User: The target is H/ACA ribonucleoprotein complex subunit 2.

Target sequence: MSQEAVNPKAYPLADAQLAQSIQELINQAANYKQLKKGANEATKTLNRGIAEFVVMAADAEPLEILLHLPLLAEDKNVPYVFVPSMQALGRACGVTRPVIACSVTSNEGSNLKDPINKLKIAIEKLLI

Starting nanobody, numbered sequentially along its chain: EVQLVESGGGLVQAGGSLRLSCVASGIGANVDLMAWYRQPPGNERDWVATIVYDRTAYADSVKGRFTVSRDNAKNTLYLQMNSLEPEDTATYYCWDILNRIWGQGTLVTVSS

In silico complex, binder last:
Amino acid sequence: MSQEAVNPKAYPLADAQLAQSIQELINQAANYKQLKKGANEATKTLNRGIAEFVVMAADAEPLEILLHLPLLAEDKNVPYVFVPSMQALGRACGVTRPVIACSVTSNEGSNLKDPINKLKIAIEKLLI
Amino acid sequence: EVQLVESGGGLVQAGGSLRLSCVASGIGANVDLMAWYRQPPGNERDWVATIVYDRTAYADSVKGRFTVSRDNAKNTLYLQMNSLEPEDTATYYCWDILNRIWGQGTLVTVSS
């Protein structure tokens, strides 16, 4: 019986508890219109400087279609993290399809400011 | 509309070197967020390398042998290929990540 491993390029990978917290915030961000879904939309938010953090799915195939996002996020000093399941990420985003990447965006007056900052800190600790 | 044109492909002996170019043109064209892919005969396109500004990443099969670079003044992306092996034979494509545009490809054949 073979063991499947997460692609090592999907770094950093959130553990189950952090992944759940990230997915809950993503659902709230969608309701507040502070979420952009898709790898191309996440790329645009990073390039425009409005991304608070970026979330990617470790089970995307091929994973290489996402690998510019860690590079761009590092260039822009924005936290990024992989979660295990694109199906779960899609549900968190409020859609019925899988989502392989999304971006939580800035809104100065939002009720989400404190929860976003807490998750950014948790994600930053994984990147050390 | 952005256009990408690859060049520099050809026939080369195993162990040799080749430099590919990809020129971006059109309104909004730049080479800030780019990738190289290759398609071996009869196979799917495989990722080779990505460049985002000054940051790079490479497929394991080419790491240490291939180097991606760019020249913003010429809107040109380069792929320097050293220590070529017959398994590197493919049509090589550049990909504009933000505009989601492929080039037409340039054929590299590595003979043993």
């Amino acid at each position: 019986m073979s063991q499947e491993a997460v692609n090592p390029k999907a770094y950093p990978l959130a553990d189950a508890q952090l992944a759940q917290s990230i997915q809950e915030l993503i659902n709230q961000a969608a309701n507040y219109k502070q979420l952009k879904k898709g790898a191309n939309e996440a790329t645009k938010t990073l390039n425009r400087g409005i991304a608070e953090f970026v979330v990617m799915a470790a089970d995307a195939e091929p994973l290489e279609i996402l690998l510019h996002l860690p590079l761009l996020a590092e260039d822009k000093n924005v936290p990024y993290v992989f979660v295990p399941s694109m199906q779960a990420l899609g549900r968190a985003c409020g859609v019925t399809r899988p989502v392989i990447a999304c971006s939580v965006t800035s809104n100065e007056g939002s009720n989400l400011k404190d929860p976003i900052n807490k998750l950014k800190i948790a994600i930053e600790k994984l990147l050390i | 509309e952005v256009q990408l044109v690859e060049s520099g492909g050809g026939l080369v002996q195993a162990g040799g070197s080749l430099r590919l170019s990809c020129v971006a043109s059109g309104i909004g064209a730049n080479v800030d967020l780019m990738a190289w892919y290759r398609q071996p005969p009869g196979n799917e396109r495989d990722w080779v390398a990505t460049i985002v500004y000054d940051r790079t990443a490479y497929a394991d099969s080419v790491k240490g042998r291939f180097t991606v670079s760019r020249d913003n003044a010429k809107n040109t992306l380069y792929l320097q290929m050293n220590s070529l092996e017959p398994e590197d034979t493919a049509t090589y494509y550049c990909w504009d990540i933000l505009n989601r545009i492929w080039g037409q490809g340039t054929l590299v054949t590595v003979s043993s």

Model: All structures and binding effects here are computed predictions, with no experimental measurements behind them.

User: What does threonine in place of the binder's Ile97 do? This CDR3 isoleucine rests against target His68.

Model: Computed binding goes down sharply, and the variant cannot be placed reliably on the target. Threonine keeps the branching but is shorter and more polar, so His68 probably needs a larger hydrocarbon surface.

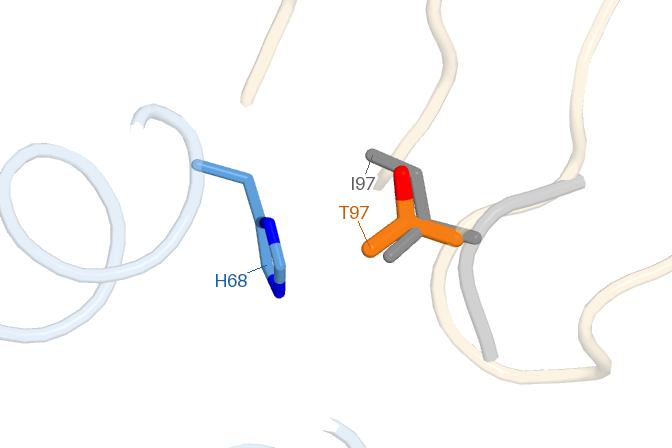
Threonine in place of Ile97 beside target His68, with the old side chain gray, the new one orange and target residues blue. Throughout, dashed lines are the polar contacts of just the one model drawn; the text counts only contacts that most of the models share.

User: And serine in place of Leu33, a CDR1 residue that only grazes target Thr43, Asn47 and Leu72?

Model: That is a large predicted loss, with no dependable binding arrangement. Such light contacts hardly explain it, though leucine may help support the neighboring binding loops.

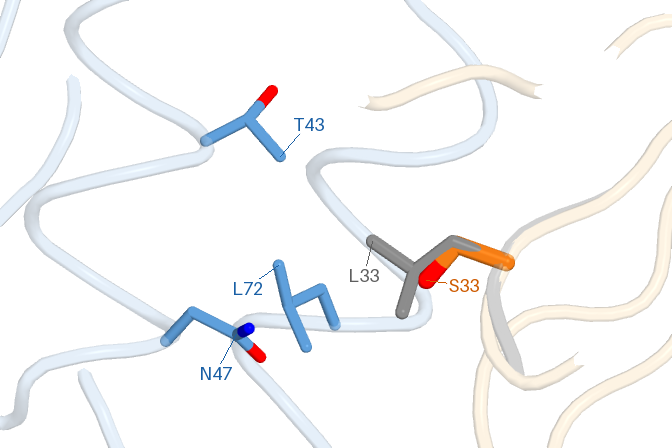
Serine in place of Leu33, overlaid on the starting pose, with target Thr43, Asn47 and Leu72.

User: In CDR3, Leu98 lies against target Thr43. What about tyrosine in its place?

Model: The variant is predicted to bind far more weakly. Its position on the target is uncertain, perhaps because a long, rigid aromatic side chain does not fit where leucine does.

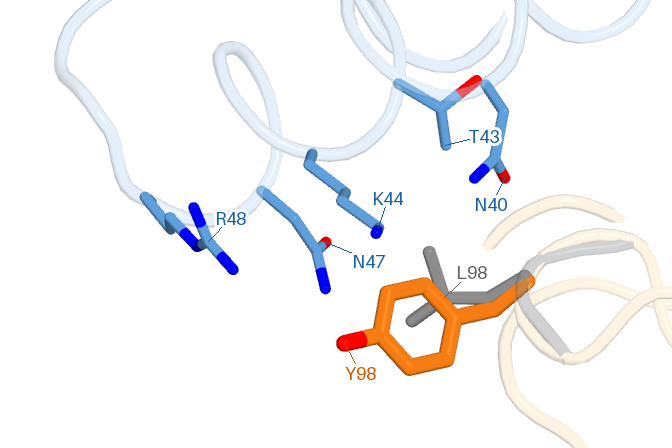
Tyrosine in place of Leu98, overlaid on the starting pose, near target Asn40, Thr43 and Asn47.

User: Arg55 in CDR2 touches target Leu71, Glu74 and Asp75, forming a salt bridge with Glu74 and a hydrogen bond to its backbone. How does glutamate in place of Arg55 fare?

Model: It is predicted to be very damaging, and no convincing complex emerges. The likely cause is that an acid now faces two target acids, turning attraction into repulsion.

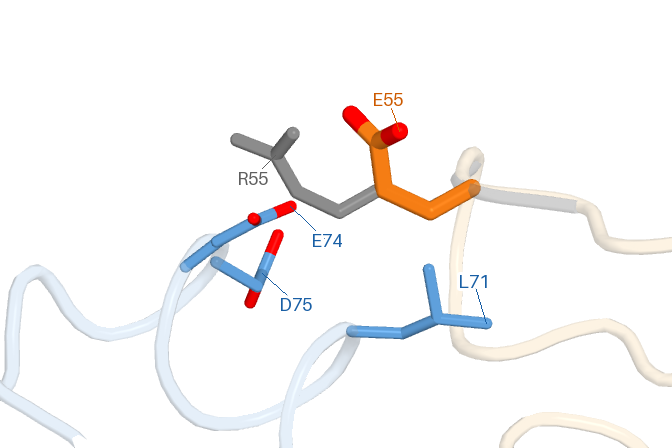
Glutamate in place of Arg55, overlaid on the starting pose, with target Leu71, Glu74 and Asp75.

User: What about aspartate in place of Tyr53, the CDR2 residue that leans on target Leu72 and Asp75?

Model: This is a much poorer predicted binder, with no settled placement. Aspartate gives up the ring's packing surface and would bring negative charge toward Asp75, which plausibly repels it.

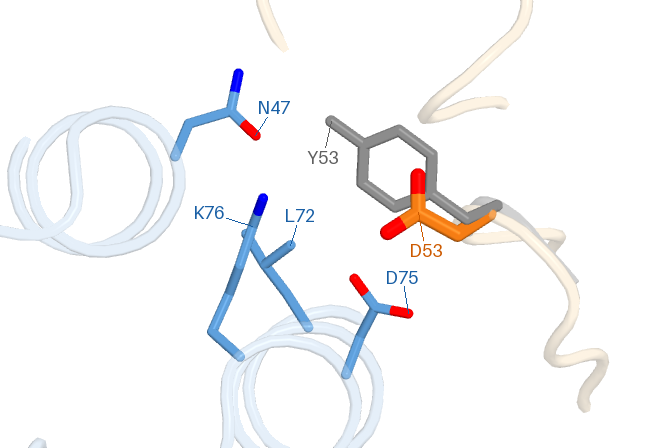
Aspartate in place of Tyr53, overlaid on the starting pose, near target Leu72, Asp75 and Lys76.

User: And arginine in place of that same Tyr53, next to target Leu72 and Asp75?

Model: Computed binding goes up, and this variant becomes the template, the design that receives further substitutions. Arg53 forms a salt bridge with Asp75. That pairing apparently outweighs both the lost packing against Leu72 and the nearby positive charge of target Lys76.

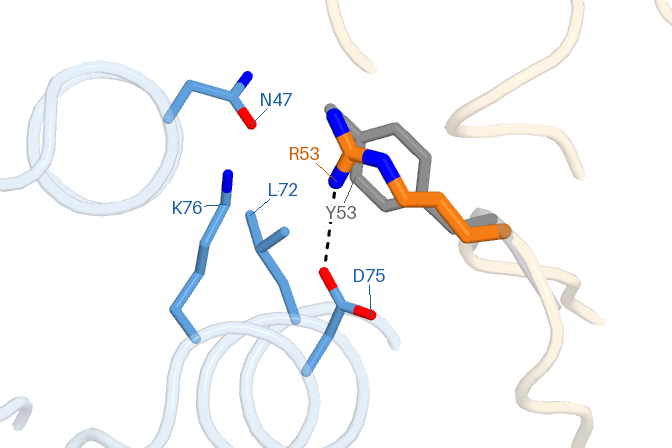
Arginine in place of Tyr53, with target Asn47, Leu72, Asp75 and Lys76.

User: Ala57 in CDR2 just brushes target Leu71. What happens with valine in its place?

Model: There is a large predicted gain, so Val57 joins Arg53 in the template. Valine packs against Leu71, probably filling hydrophobic space that alanine leaves open.

Other shifts may contribute. The backbone of binder Tyr58 gains a hydrogen bond to target Lys9, and binder Lys63 no longer sits close to that like charge, although binder Thr50 gives up its packing against Leu71.

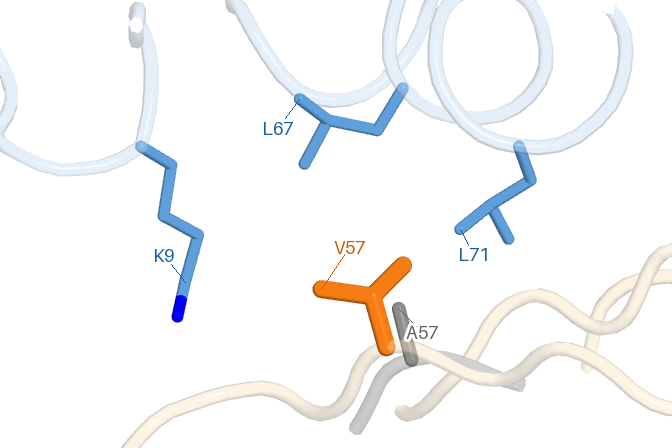
Valine in place of Ala57, with target Lys9, Leu67 and Leu71.

User: What about lysine in place of Val52, a CDR2 residue nestled against target His68, Leu71 and Leu72?

Model: Computed binding falls far below the template's, and the complex becomes uncertain. A long, charged side chain probably cannot shed its water cheaply enough to occupy this largely hydrophobic helical patch.

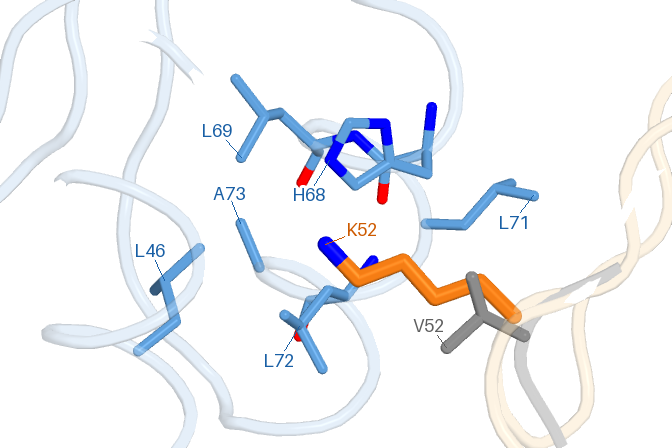
Lysine in place of Val52, superimposed on the template's pose, near target His68, Leu71 and Leu72.

User: The template's Arg55 still touches target Leu71, Glu74 and Asp75 and pairs with the charge of Glu74. What does aspartate in its place do?

Model: The variant is predicted to bind much more weakly. The salt bridge gives way to a like-charge approach between Asp55 and Glu74, so repulsion is the likely problem, as with glutamate. Binder Tyr58 also loses its hydrogen bond to target Lys9, while binder Arg53 is no longer close to target Lys76.

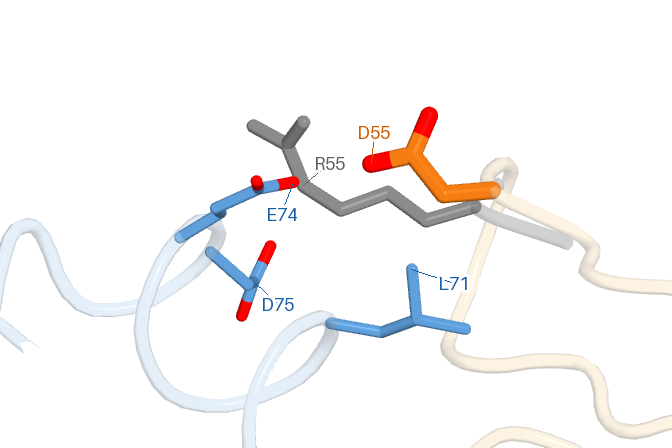
Aspartate in place of Arg55, with target Leu71, Glu74 and Asp75.

User: How about leucine in place of the binder's Arg53, which pairs with target Asp75 and lies near Lys76?

Model: Computed binding goes down. Leucine packs against Asp75 but cannot form a salt bridge, suggesting that complementary charge is worth more here than contact alone.

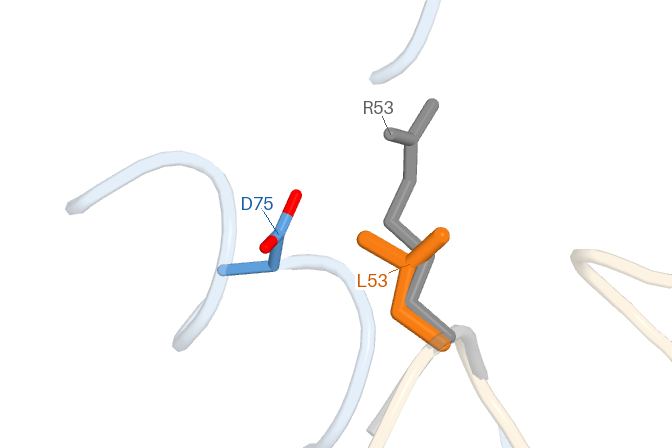
Leucine in place of Arg53, beside target Asp75.

User: Returning to the binder's Val52 and its contacts with target His68, Leu71 and Leu72, what does threonine do in its place?

Model: It brings a large predicted loss and leaves the binding orientation in doubt. Threonine is close to valine in size and shape, with a hydroxyl replacing one methyl group. That points to polarity as the trouble: a hydroxyl buried here may find no hydrogen-bonding partner to make up for the water it leaves behind.

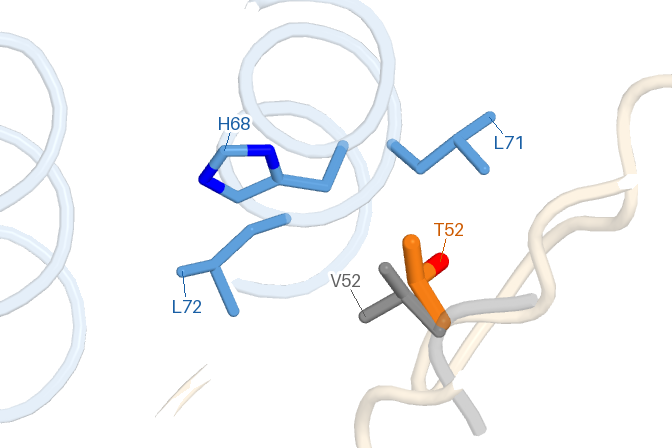
Threonine in place of Val52, superimposed on the template's pose, with target His68, Leu71 and Leu72.

User: Arg100 in CDR3 makes only glancing contact with target Asn40. What about serine in its place?

Model: Computed binding goes down steeply. Serine makes no consistent contact with the target, but losing so faint a touch does not explain an effect this size.

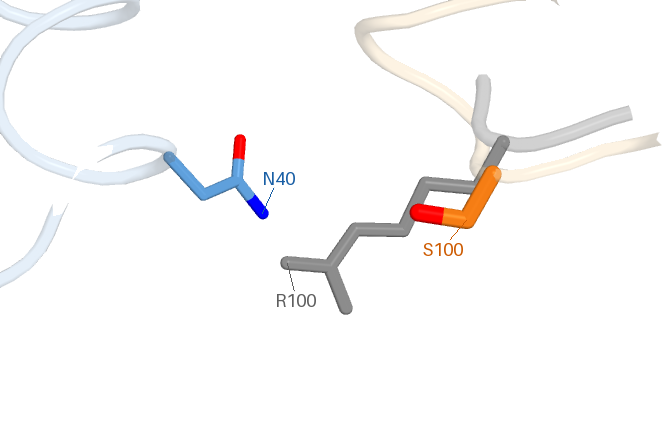
Serine in place of Arg100, with target Asn40.

User: What happens with glutamine in place of the binder's Ile97, which still rests on target His68?

Model: The substitution is predicted to be highly damaging, and the nanobody finds no reliable position. Glutamine has more reach than threonine, yet both fare badly. Their shared polarity suggests that this site depends on isoleucine's hydrophobic character, which length alone cannot replace.

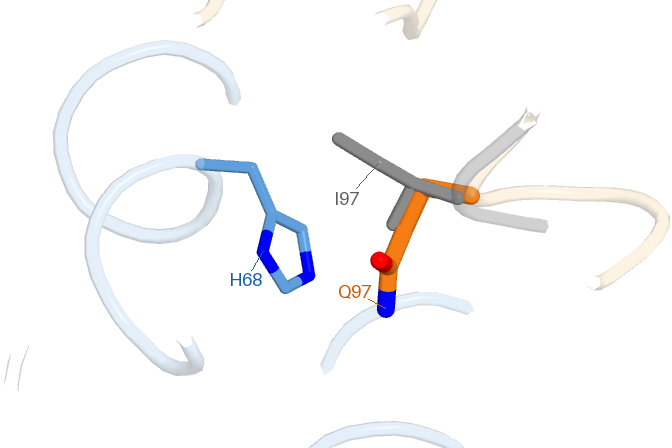
Glutamine in place of Ile97, superimposed on the template's pose, beside target His68.

User: The template's Val57 sits against target Leu71. How does phenylalanine fare in its place?

Model: It makes a far poorer predicted binder, without a well-defined complex. Taken together, the three residues seen here suggest a space of limited size: alanine scarcely reaches Leu71, valine fills the gap, and an aromatic ring is probably too bulky.

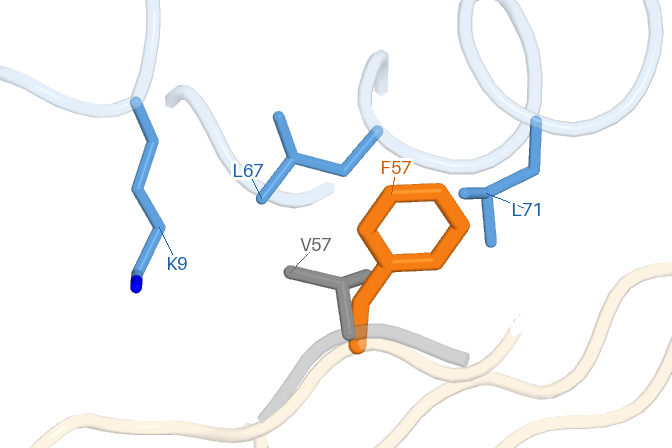
Phenylalanine in place of Val57, superimposed on the template's pose, with target Lys9, Leu67 and Leu71.

User: And glutamine in place of Thr50, a CDR2 residue in contact with target His68?

Model: This variant is predicted to bind far more weakly, and how it would sit on the target is unclear. Threonine shares His68 with binder Val52 and Ile97, so a longer side chain with an amide tip may crowd that cluster.

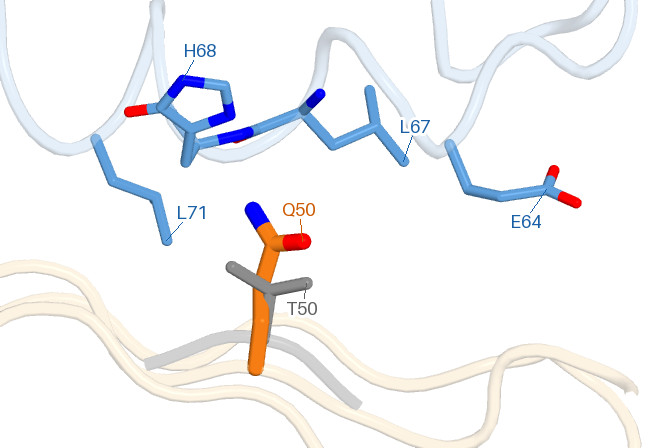
Glutamine in place of Thr50, superimposed on the template's pose, with target Glu64, Leu67, His68 and Leu71.

User: Tyr58 in CDR2 hydrogen-bonds through its backbone to target Lys9. What about asparagine in its place?

Model: It is predicted to be tolerated, with computed binding about the same, and the template keeps tyrosine. Asn58 makes the same hydrogen bond to Lys9. Because that bond uses the main chain, the aromatic ring seems to add little.

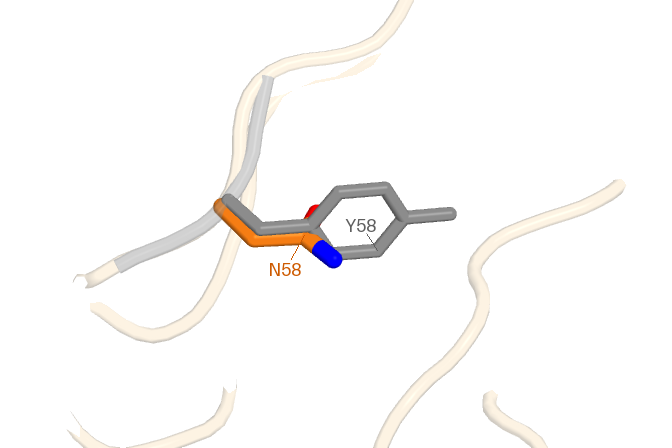
Asparagine in place of Tyr58, with no target residue near enough to be drawn.

User: What does phenylalanine in place of the binder's Val52 do, facing target His68, Leu71 and Leu72?

Model: Computed binding goes down a long way, with no trustworthy placement. Phenylalanine is hydrophobic but much larger than valine, so it probably holds the surfaces apart. Alongside lysine and threonine, it suggests that this position needs to be both compact and nonpolar.

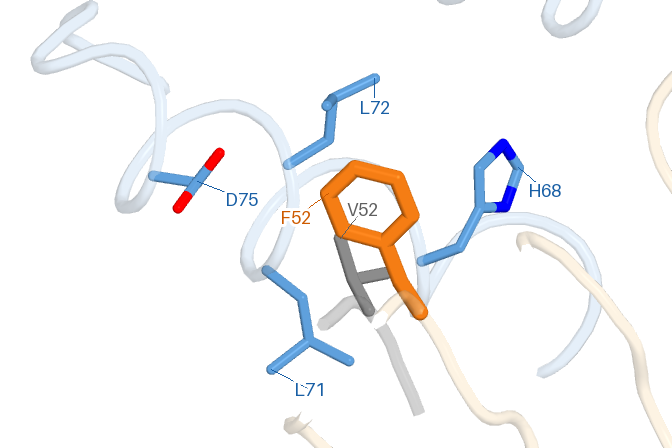
Phenylalanine in place of Val52, with target His68, Leu71, Leu72 and Asp75.

User: In the template, Leu98 only skims target Asn40, Thr43 and Asn47. How about arginine in its place?

Model: The predicted loss is large, and the complex is poorly defined. Leucine's light contacts do not readily account for that. Since tyrosine also fares badly, larger and more polar side chains may fit poorly here or disturb the shape of CDR3.

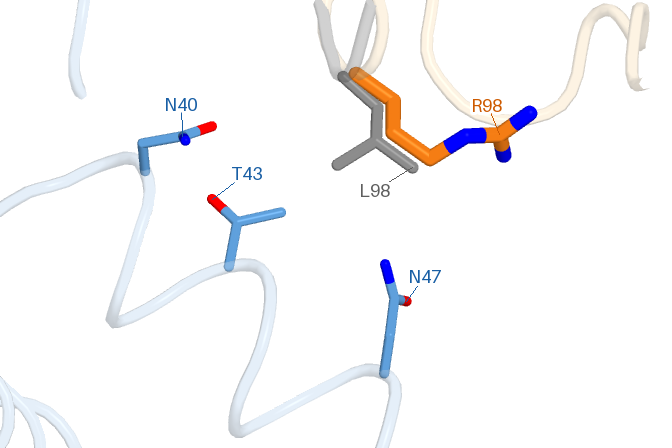
Arginine in place of Leu98, superimposed on the template's pose, with target Asn40, Thr43 and Asn47.

User: And asparagine in place of the binder's Thr50, which lies against target His68?

Model: That is a much poorer predicted binder. Asn50 brushes target Glu64, Leu67, His68 and Leu71 without settling firmly against any of them. As with glutamine, an amide seems unable to reproduce the close fit of threonine's small, branched side chain.

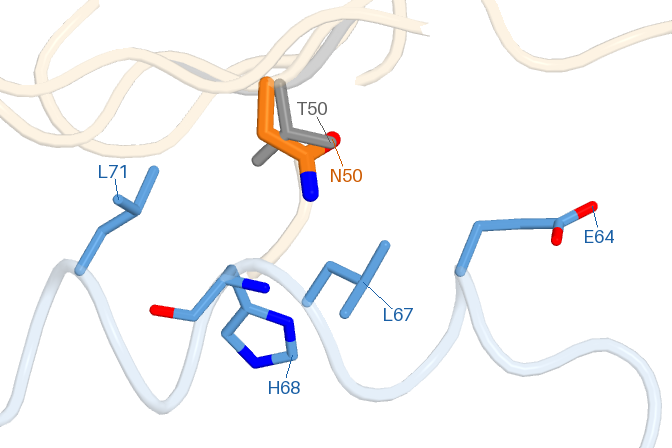
Asparagine in place of Thr50, with target Glu64, Leu67, His68 and Leu71.

User: Which design comes out best overall?

Model: It is the template with arginine in place of Tyr53 and valine in place of Ala57, which is predicted to bind far more tightly than the starting nanobody and has a confidently modelled interface.

Final sequence: EVQLVESGGGLVQAGGSLRLSCVASGIGANVDLMAWYRQPPGNERDWVATIVRDRTVYADSVKGRFTVSRDNAKNTLYLQMNSLEPEDTATYYCWDILNRIWGQGTLVTVSS

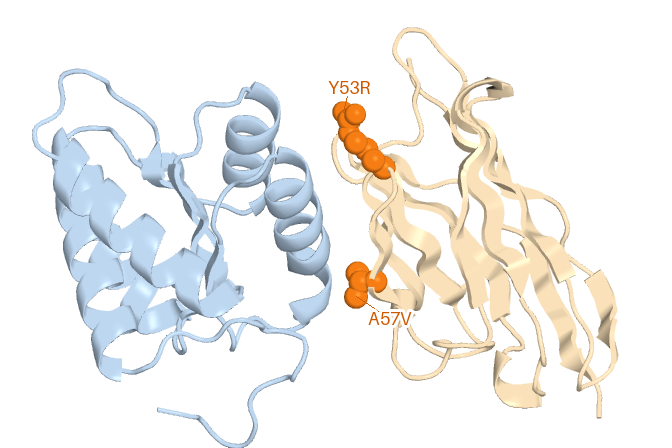
The whole final complex, with the target pale blue, the binder pale orange and the substituted Arg53 and Val57 side chains as orange spheres.

User: So what does this target want from a binder?

Model: The predictions favor closely fitting, mostly nonpolar side chains on the helical patch formed by target His68, Leu71 and Leu72. Binder Val52 touches all three, Val57 covers Leu71, and Thr50 and Ile97 meet His68. Next to that patch they favor positive charge, with binder Arg53 pairing with target Asp75 and binder Arg55 with target Glu74.

In the modelled complex, framework Trp47 also lies against target Lys9, Glu64 and Leu67, and framework Asp60 forms a salt bridge with Lys9, though no variant tests either. Binder position 58 reaches Lys9 through its backbone and accepts tyrosine or asparagine.

The predictions argue against acids at binder positions 53 and 55, polar side chains at 52 and 97, aromatic bulk at 52 and 57, and amides at 50. They also favor keeping the binder's Leu33, Leu98 and Arg100, where the substitutions tried bring large predicted losses even though these residues hardly touch the target.